Researcher: The target is a DUF659 domain-containing protein from Aphidinae: MIHVTCLAHGMHRIAEEIRRHFPNVDKLISRVKQVFLKAPSRTILFKTEAPVIPLPPEPILTRWGTWLQAASYYCQYFKEIYKVLQLLDSNDAVSIREAKIIVTDRSVEMKT
The starting nanobody, numbered sequentially along its chain: QVQLQESGGGLVQAGGSLRLSCAASRSLDSLVLSNWYRQPPGMQRELVATITSYGKLYYADSVKGRFTISRDRARNTVYLQMNSLKPEDTGVYYCNAYWRDYERGIIKGYWGQGTQVTVSS

This is the structural model for those sequences.
């Protein structure tokens, strides 16, 4: 019991520290969620244009493992996410414009 | 620029049928997908049905088995066949569709102005 509690506390602190060094990943996750996962027709468009990659994950804020999985997804598939976003018209939604800004930021590209 | 014009709405008794049409001002050849949405009175707009350029179909659970989306490439028209209509199907129905814009390298979405469907009990 004591060893399990200490390990869980340590893993939480490690994930928090990683997350603090990559603040733009939180923005990327949030904006991509709004573009694709909160808009059903754009979810279908994502599946049409990027059929070989999974849909972006929706991490649970209080579950650090799901945040790390989301960060890993964007590291692995960043180029595909960028390509699909560039197909969308910034004038169709604010969420699209904001997501496009995030993925063209050099600090996000360098960290992923 | 693409214009979408819905037609075929109206007043119908419960259990009845309507066929909505969405006429596009552009060929469907570069169409990526098309959708029907509806907005019930006092509620948010919701997706009803989707057809992709390769013919894959998606339906909301509330309309499965009753509604059918289809297209006619020769007439540049997308259809929604609505059978076994219920009062809860009442609302404004919108056509929405996305085309590839090869000159701009993007996929652009367009909306129609909507057509009213009223289902009386």
């Amino acid at each position: 019991m004591i060893h399990v509690t200490c390990l869980a506390h340590g893993m939480h602190r490690i994930a928090e520290e990683i997350r603090r060094h990559f603040p733009n990943v939180d923005k990327l996750i949030s904006r991509v969620k709004q573009v694709f996962l909160k808009a059903p027709s754009r979810t279908i468009l994502f599946k049409t244009e990027a059929p070989v990659i999974p849909l972006p994950p929706e991490p649970i804020l209080t579950r650090w493992g799901t945040w790390l999985q989301a960060a890993s997804y964007y590291c692995q598939y960043f180029k595909e996410i960028y390509k699909v976003l560039q197909l969308l018209d910034s004038n169709d939604a604010v969420s699209i414009r904001e997501a496009k800004i995030i993925v063209t930021d050099r600090s996000v590209e360098m960290k992923t | 620029q693409v214009q979408l014009q819905e037609s075929g709405g109206g007043l119908v008794q419960a259990g009845g049928s309507l066929r909505l049409s969405c006429a596009a001002s552009r060929s469907l050849d570069s169409l990526v997908l098309s959708n029907w949405y509806r907005q019930p009175p006092g509620m948010q707009r919701e997706l009803v049905a989707t057809i992709t350029s390769y013919g894959k179909l998606y339906y909301a659970d509330s309309v499965k088995g009753r509604f059918t989306i289809s297209r006619d490439r020769a007439r540049n028209t997308v259809y929604l066949q609505m059978n076994s209509l219920k009062p809860e199907d009442t609302g404004v129905y919108y056509c929405n569709a996305y085309w590839r814009d090869y000159e701009r390298g993007i996929i652009k979405g367009y909306w129609g102005q909507g057509t009213q469907v009223t289902v009386s009990s």

Modeller: All structures and binding outcomes here are computed predictions rather than measurements.

Researcher: How does arginine in place of Gly105, in the binder's CDR3, look for binding?

Modeller: Unremarkable, with predicted binding about unchanged. Both residues only graze the target's Gln86 and Leu87, so the added charge apparently finds no partner. The starting design remains the parent.

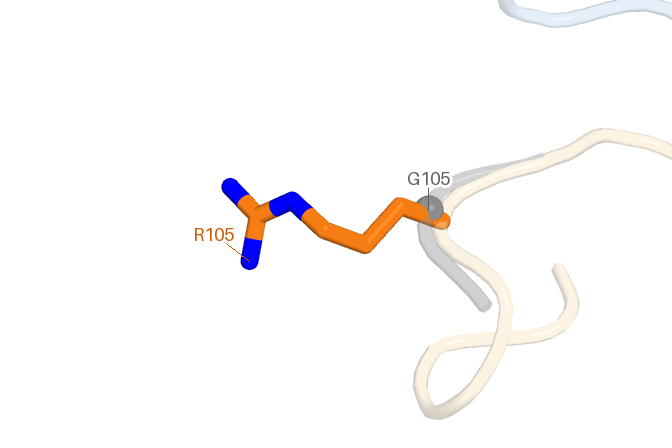
Arginine (orange) in place of Gly105 (gray), with no target residue near enough to appear in blue. In every panel, a dashed line is a polar contact in that particular model; the discussion ignores those that don't recur across predictions.

Researcher: Does the design with methionine in place of neighboring Ile106 outperform the parent?

Modeller: No, they are predicted to perform alike. Isoleucine rests against the target's Leu87 and Asp89, but the methionine design cannot be placed reliably, so its contacts are unknown. Isoleucine stays.

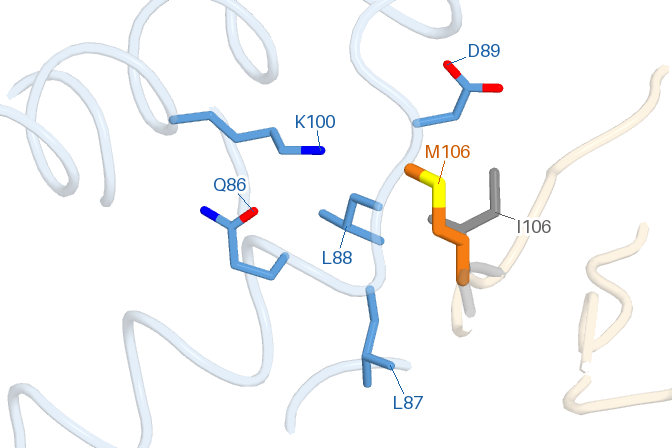
Methionine in place of Ile106, with the target's Gln86, Leu87, Leu88, Asp89 and Lys100.

Researcher: Does glutamine in place of Leu33, in CDR1, do anything to binding?

Modeller: Yes, it strengthens predicted binding. Leucine simply leans on the target's Leu45. Glutamine lies against Ile44 and hydrogen-bonds to the backbone of Ser41 and Leu45 in the same helix, which probably anchors it better. The binder's Tyr54 also gains contact with the target's Thr48. This becomes the parent.

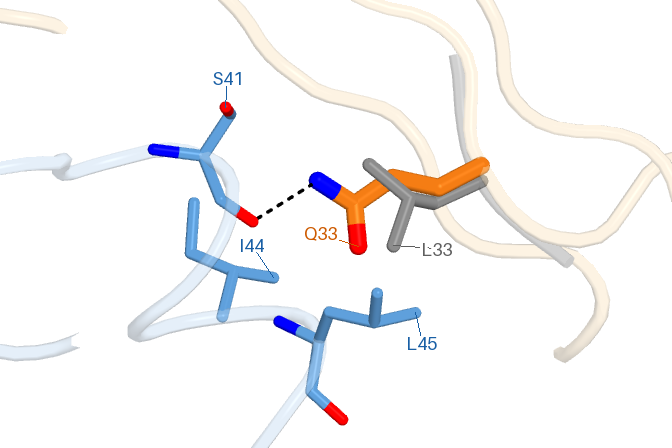
Glutamine in place of Leu33, with the target's Ser41, Ile44 and Leu45.

Researcher: Is binding diminished with serine in place of that Gln33?

Modeller: Yes, in the prediction. Serine makes no lasting target contact, and the binder's Tyr54 leaves Thr48. New contacts from its Tyr37 and Tyr98 to the target helix do not compensate. Serine is polar too, but seems too short, so glutamine stays.

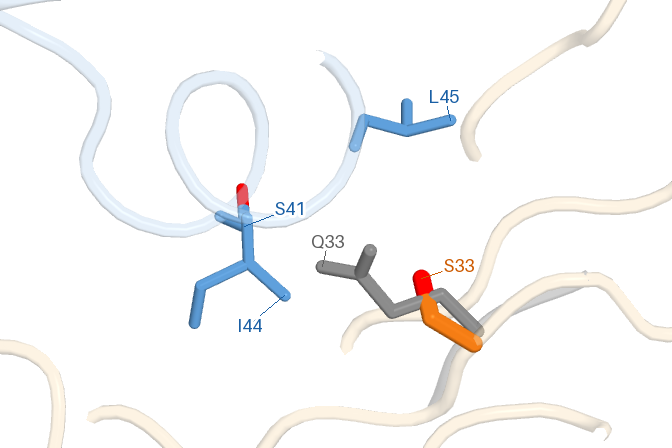
Serine in place of Gln33, with the target's Ser41, Ile44 and Leu45.

Researcher: Does tryptophan in place of Ile107, in CDR3, reduce affinity?

Modeller: No, predicted affinity seems steady. Tryptophan keeps isoleucine's contacts with the target's Leu45, Glu49 and Leu87, including the backbone hydrogen bond to Leu87, and adds Val84 and Leu88. However, the binder's Arg104 loses its salt bridge to Asp89, while Lys108 and Gly109 lose their bonds to Asp92. Gains and losses may cancel, and the mutation is not kept.

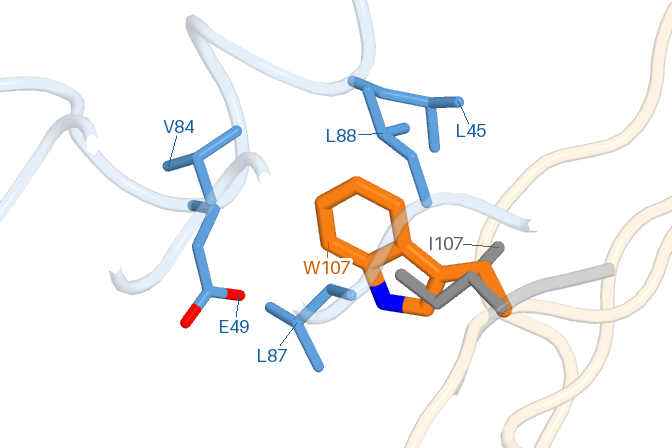
Tryptophan in place of Ile107, with the target's Leu45, Glu49, Val84, Leu87 and Leu88.

Researcher: Suppose glutamate goes in place of Gly109, also in CDR3. What happens?

Modeller: Predicted binding increases. Glutamate preserves glycine's backbone hydrogen bond to the target's Asp92, rests against that residue and forms a salt bridge with Arg42. These gains appear to outweigh having a like charge near Asp92. The binder's framework also gains contacts with Ser41, though its Tyr54 leaves Thr48. The parent now carries Gln33 and Glu109.

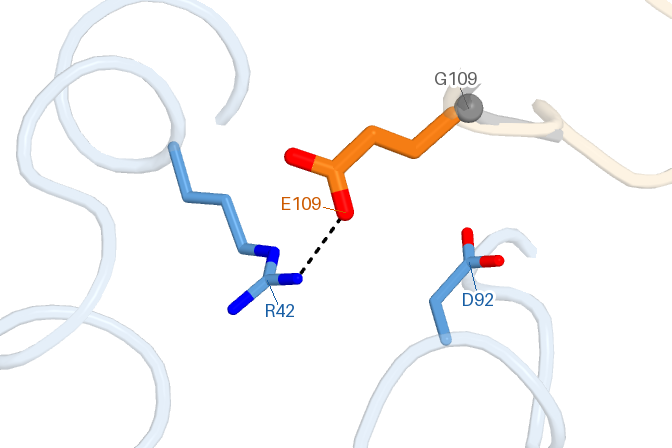
Glutamate in place of Gly109, with the target's Arg42 and Asp92.

Researcher: How does tryptophan in place of Thr50, in CDR2, look?

Modeller: Very poor; predicted binding deteriorates sharply. Either residue touches the target's Ile44, but with tryptophan the binder's Gln33 loses its hydrogen bond to Leu45, and its Asn35 and Leu47 come away from Ser41. The large ring may crowd the helix out of position. Threonine stays.

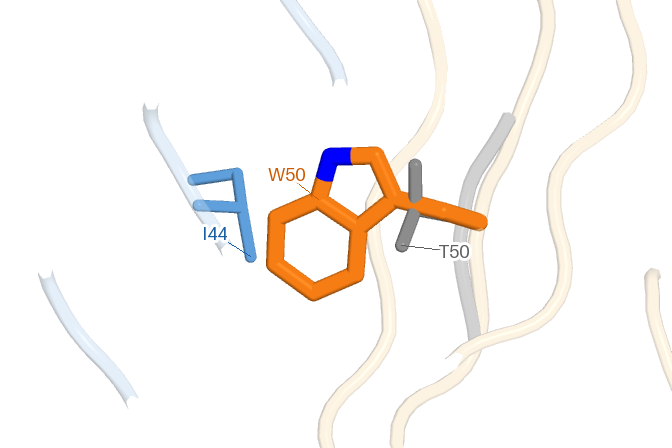
Tryptophan in place of Thr50, with the target's Ile44.

Researcher: Does lysine in place of Tyr58, in CDR2, outperform the parent?

Modeller: No, it is predicted to underperform badly. Tyrosine lies against the target's Ile44, and the lysine design has no dependable binding arrangement. A flexible, charged side chain is plausibly a poor cover for that hydrophobic residue. Tyrosine stays.

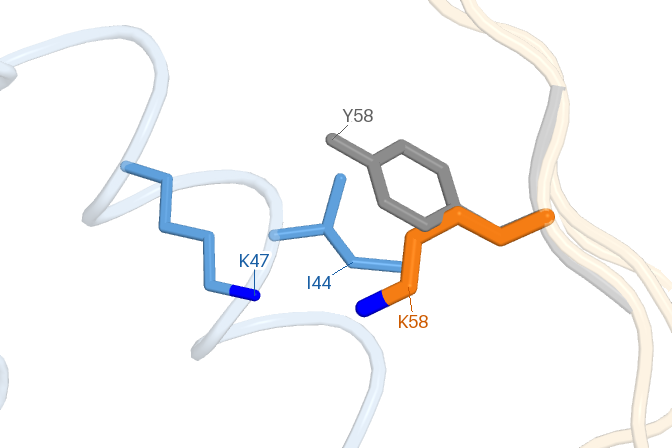
Lysine in place of Tyr58, overlaid on the parent's pose, with the target's Ile44 and Lys47.

Researcher: Does phenylalanine in place of Arg100, in CDR3, affect binding at all?

Modeller: Yes, it greatly weakens predicted binding. Arginine forms a salt bridge with the target's Glu49, which an uncharged ring cannot do. That is a likely cause, though the new complex is too uncertain to read. The parent stands.

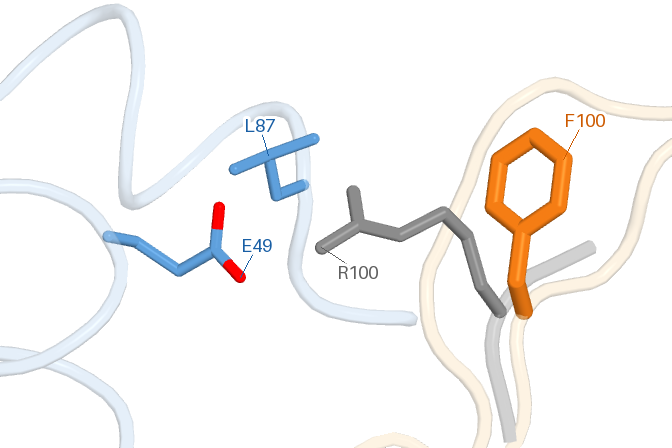
Phenylalanine in place of Arg100, overlaid on the parent's pose, with the target's Glu49 and Leu87.

Researcher: Is binding diminished with lysine in place of Arg100?

Modeller: Yes, predicted binding is greatly diminished. Lysine keeps the charge but holds no stable target contact. The binder's Ile107 also loses touch with Glu49, and its Glu109 no longer rests against Asp92. Arginine stays; its longer reach and broad hydrogen-bonding tip seem to matter.

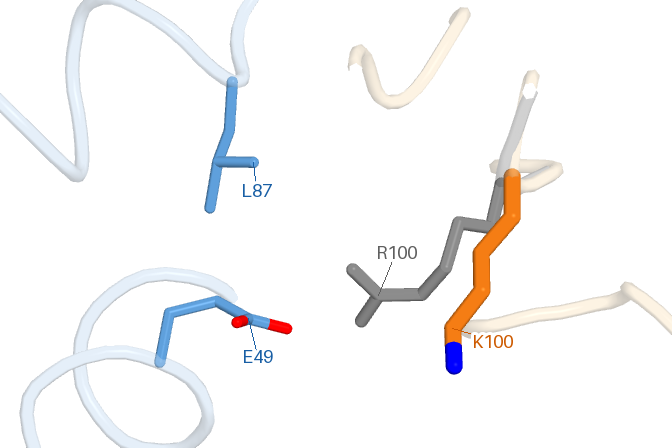
Lysine in place of Arg100, with the target's Glu49 and Leu87.

Researcher: Does tyrosine in place of Arg104, in the same loop, reduce affinity?

Modeller: Yes, predicted affinity drops steeply. Arginine pairs with the target's Asp89, while the tyrosine design yields no trustworthy pose. Removing a positive charge beside this acidic loop may be responsible, although the Trp107 design lost that bridge without an overall cost. Arginine stays.

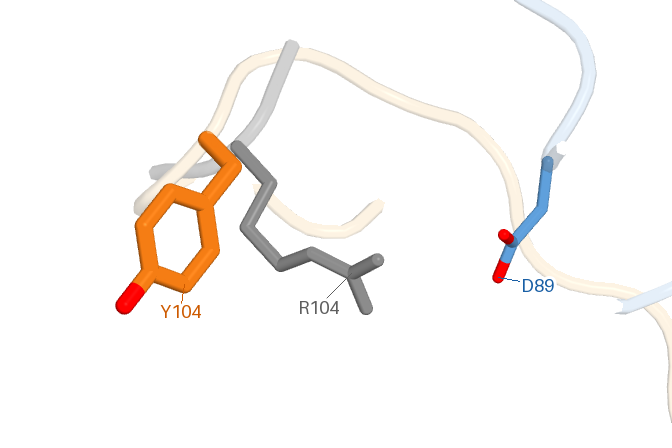
Tyrosine in place of Arg104, overlaid on the parent's pose, with the target's Asp89.

Researcher: What happens with lysine in place of Ser53, in CDR2?

Modeller: Predicted binding increases. Serine has no consistent target contact, whereas lysine extends along the target's Thr48 and forms a salt bridge with Glu49. The binder's Tyr54 returns to Thr48, while its Asn35 and Tyr37 give up some contact with Ser41. Length and complementary charge probably both help. Lys53 joins Gln33 and Glu109 in the parent.

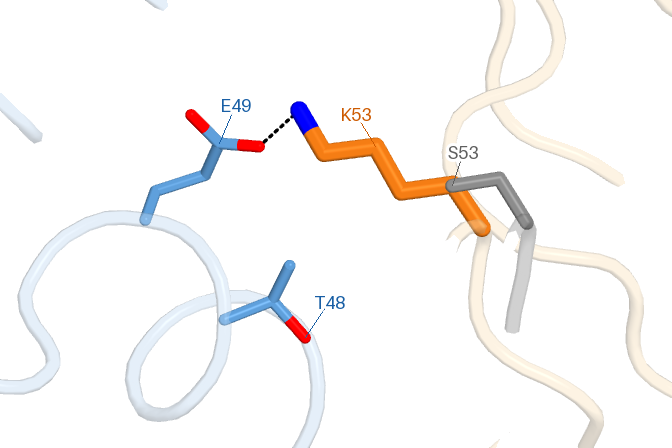
Lysine in place of Ser53, with the target's Thr48 and Glu49.

Researcher: How does tyrosine in place of the adjacent Thr52 look?

Modeller: Very poor; predicted binding falls a long way. Threonine only skims the target's Ile44 and Thr48, and the tyrosine design cannot be positioned with confidence. The contacts do not explain so large a loss. Threonine stays.

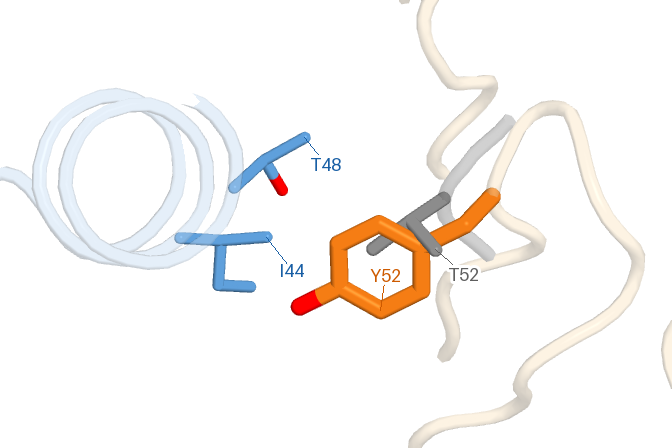
Tyrosine in place of Thr52, with the target's Ile44 and Thr48.

Researcher: Does tyrosine in place of Arg100 outperform the parent?

Modeller: No, its predicted binding is far weaker. Tyrosine gives up the salt bridge to the target's Glu49 and merely brushes Leu87. As with phenylalanine and lysine, the inference is that this site needs arginine's combination of charge and shape. The parent stands.

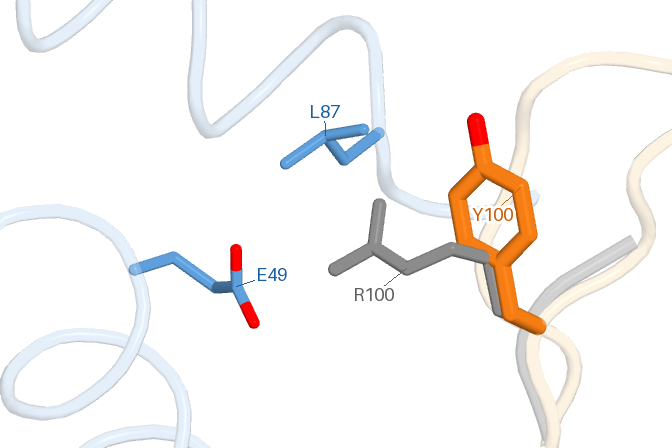
Tyrosine in place of Arg100, with the target's Glu49 and Leu87.

Researcher: Does proline in place of Thr52 do anything to binding?

Modeller: Yes, it weakens predicted binding. Proline retains only a faint contact with the target's Thr48. The binder's Lys53 loses its bridge to Glu49 and its Tyr54 leaves Thr48, although Asn35 and Tyr37 regain contacts with the target's Ser41. Threonine stays; it may support a CDR2 shape that both proline and tyrosine disturb.

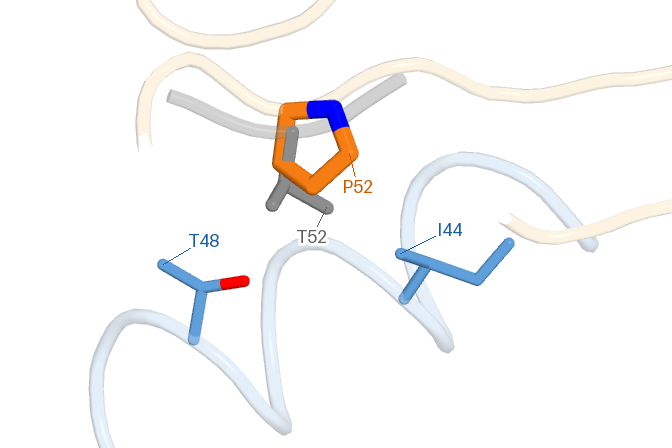
Proline in place of Thr52, with the target's Ile44 and Thr48.

Researcher: Is binding diminished with alanine in place of Tyr98, in CDR3?

Modeller: Yes, in the prediction. Tyrosine hydrogen-bonds to the target's Ser41 and lies against both it and Leu45, while alanine keeps none of this. The binder's Ile107 also loses Glu49 and its Glu109 loses Asp92, suggesting that the ring braces the loop. Tyrosine stays.

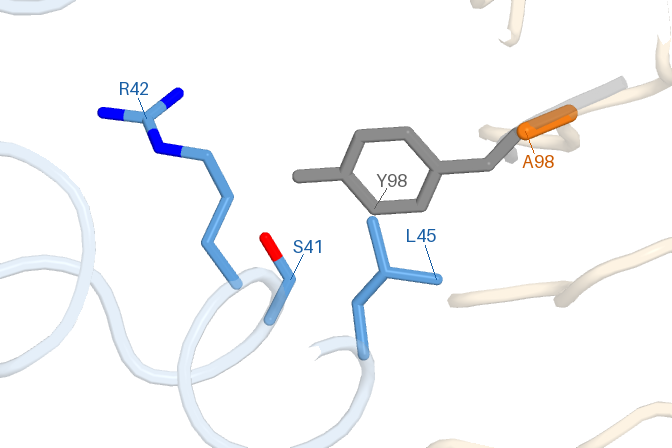
Alanine in place of Tyr98, with the target's Ser41, Arg42 and Leu45.

Researcher: Which design comes out best overall?

Modeller: The one carrying Gln33, Lys53 and Glu109. It is predicted to bind far better than the start, with moderate confidence in the interface. Its sequence is: QVQLQESGGGLVQAGGSLRLSCAASRSLDSLVQSNWYRQPPGMQRELVATITKYGKLYYADSVKGRFTISRDRARNTVYLQMNSLKPEDTGVYYCNAYWRDYERGIIKEYWGQGTQVTVSS

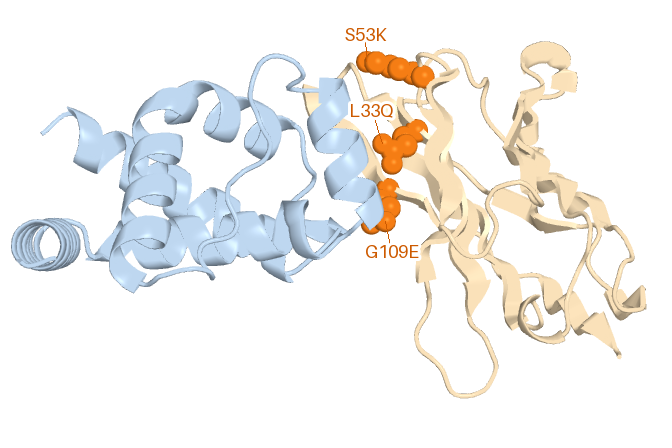
The final complex, with the target pale blue, the binder pale orange and the mutated side chains as orange spheres.

Researcher: What does this target want from a binder?

Modeller: Along the target helix from Pro40 to Glu49, the predictions favor close-fitting side chains with some hydrogen bonding. The binder's Gln33 reaches the helix backbone, Tyr98 covers Ser41 and Leu45, and Tyr58 and compact Thr50 meet Ile44. Its Ile107 spans the target's Leu45 and Leu87, where extra bulk brings no net gain.

They also favor positive charges facing the target's acidic residues: Arg100 and Lys53 at Glu49, Arg104 at Asp89, and Lys108 at Asp89 and Asp92. Glutamate is favored at binder position 109, beside Asp92, though its bridge to Arg42 is not seen in the final model.

They argue against shortening the binder's Gln33 or Tyr98, putting large rings at 50 or 52, proline at 52, lysine at 58 or tyrosine at 104, and replacing Arg100, even with lysine.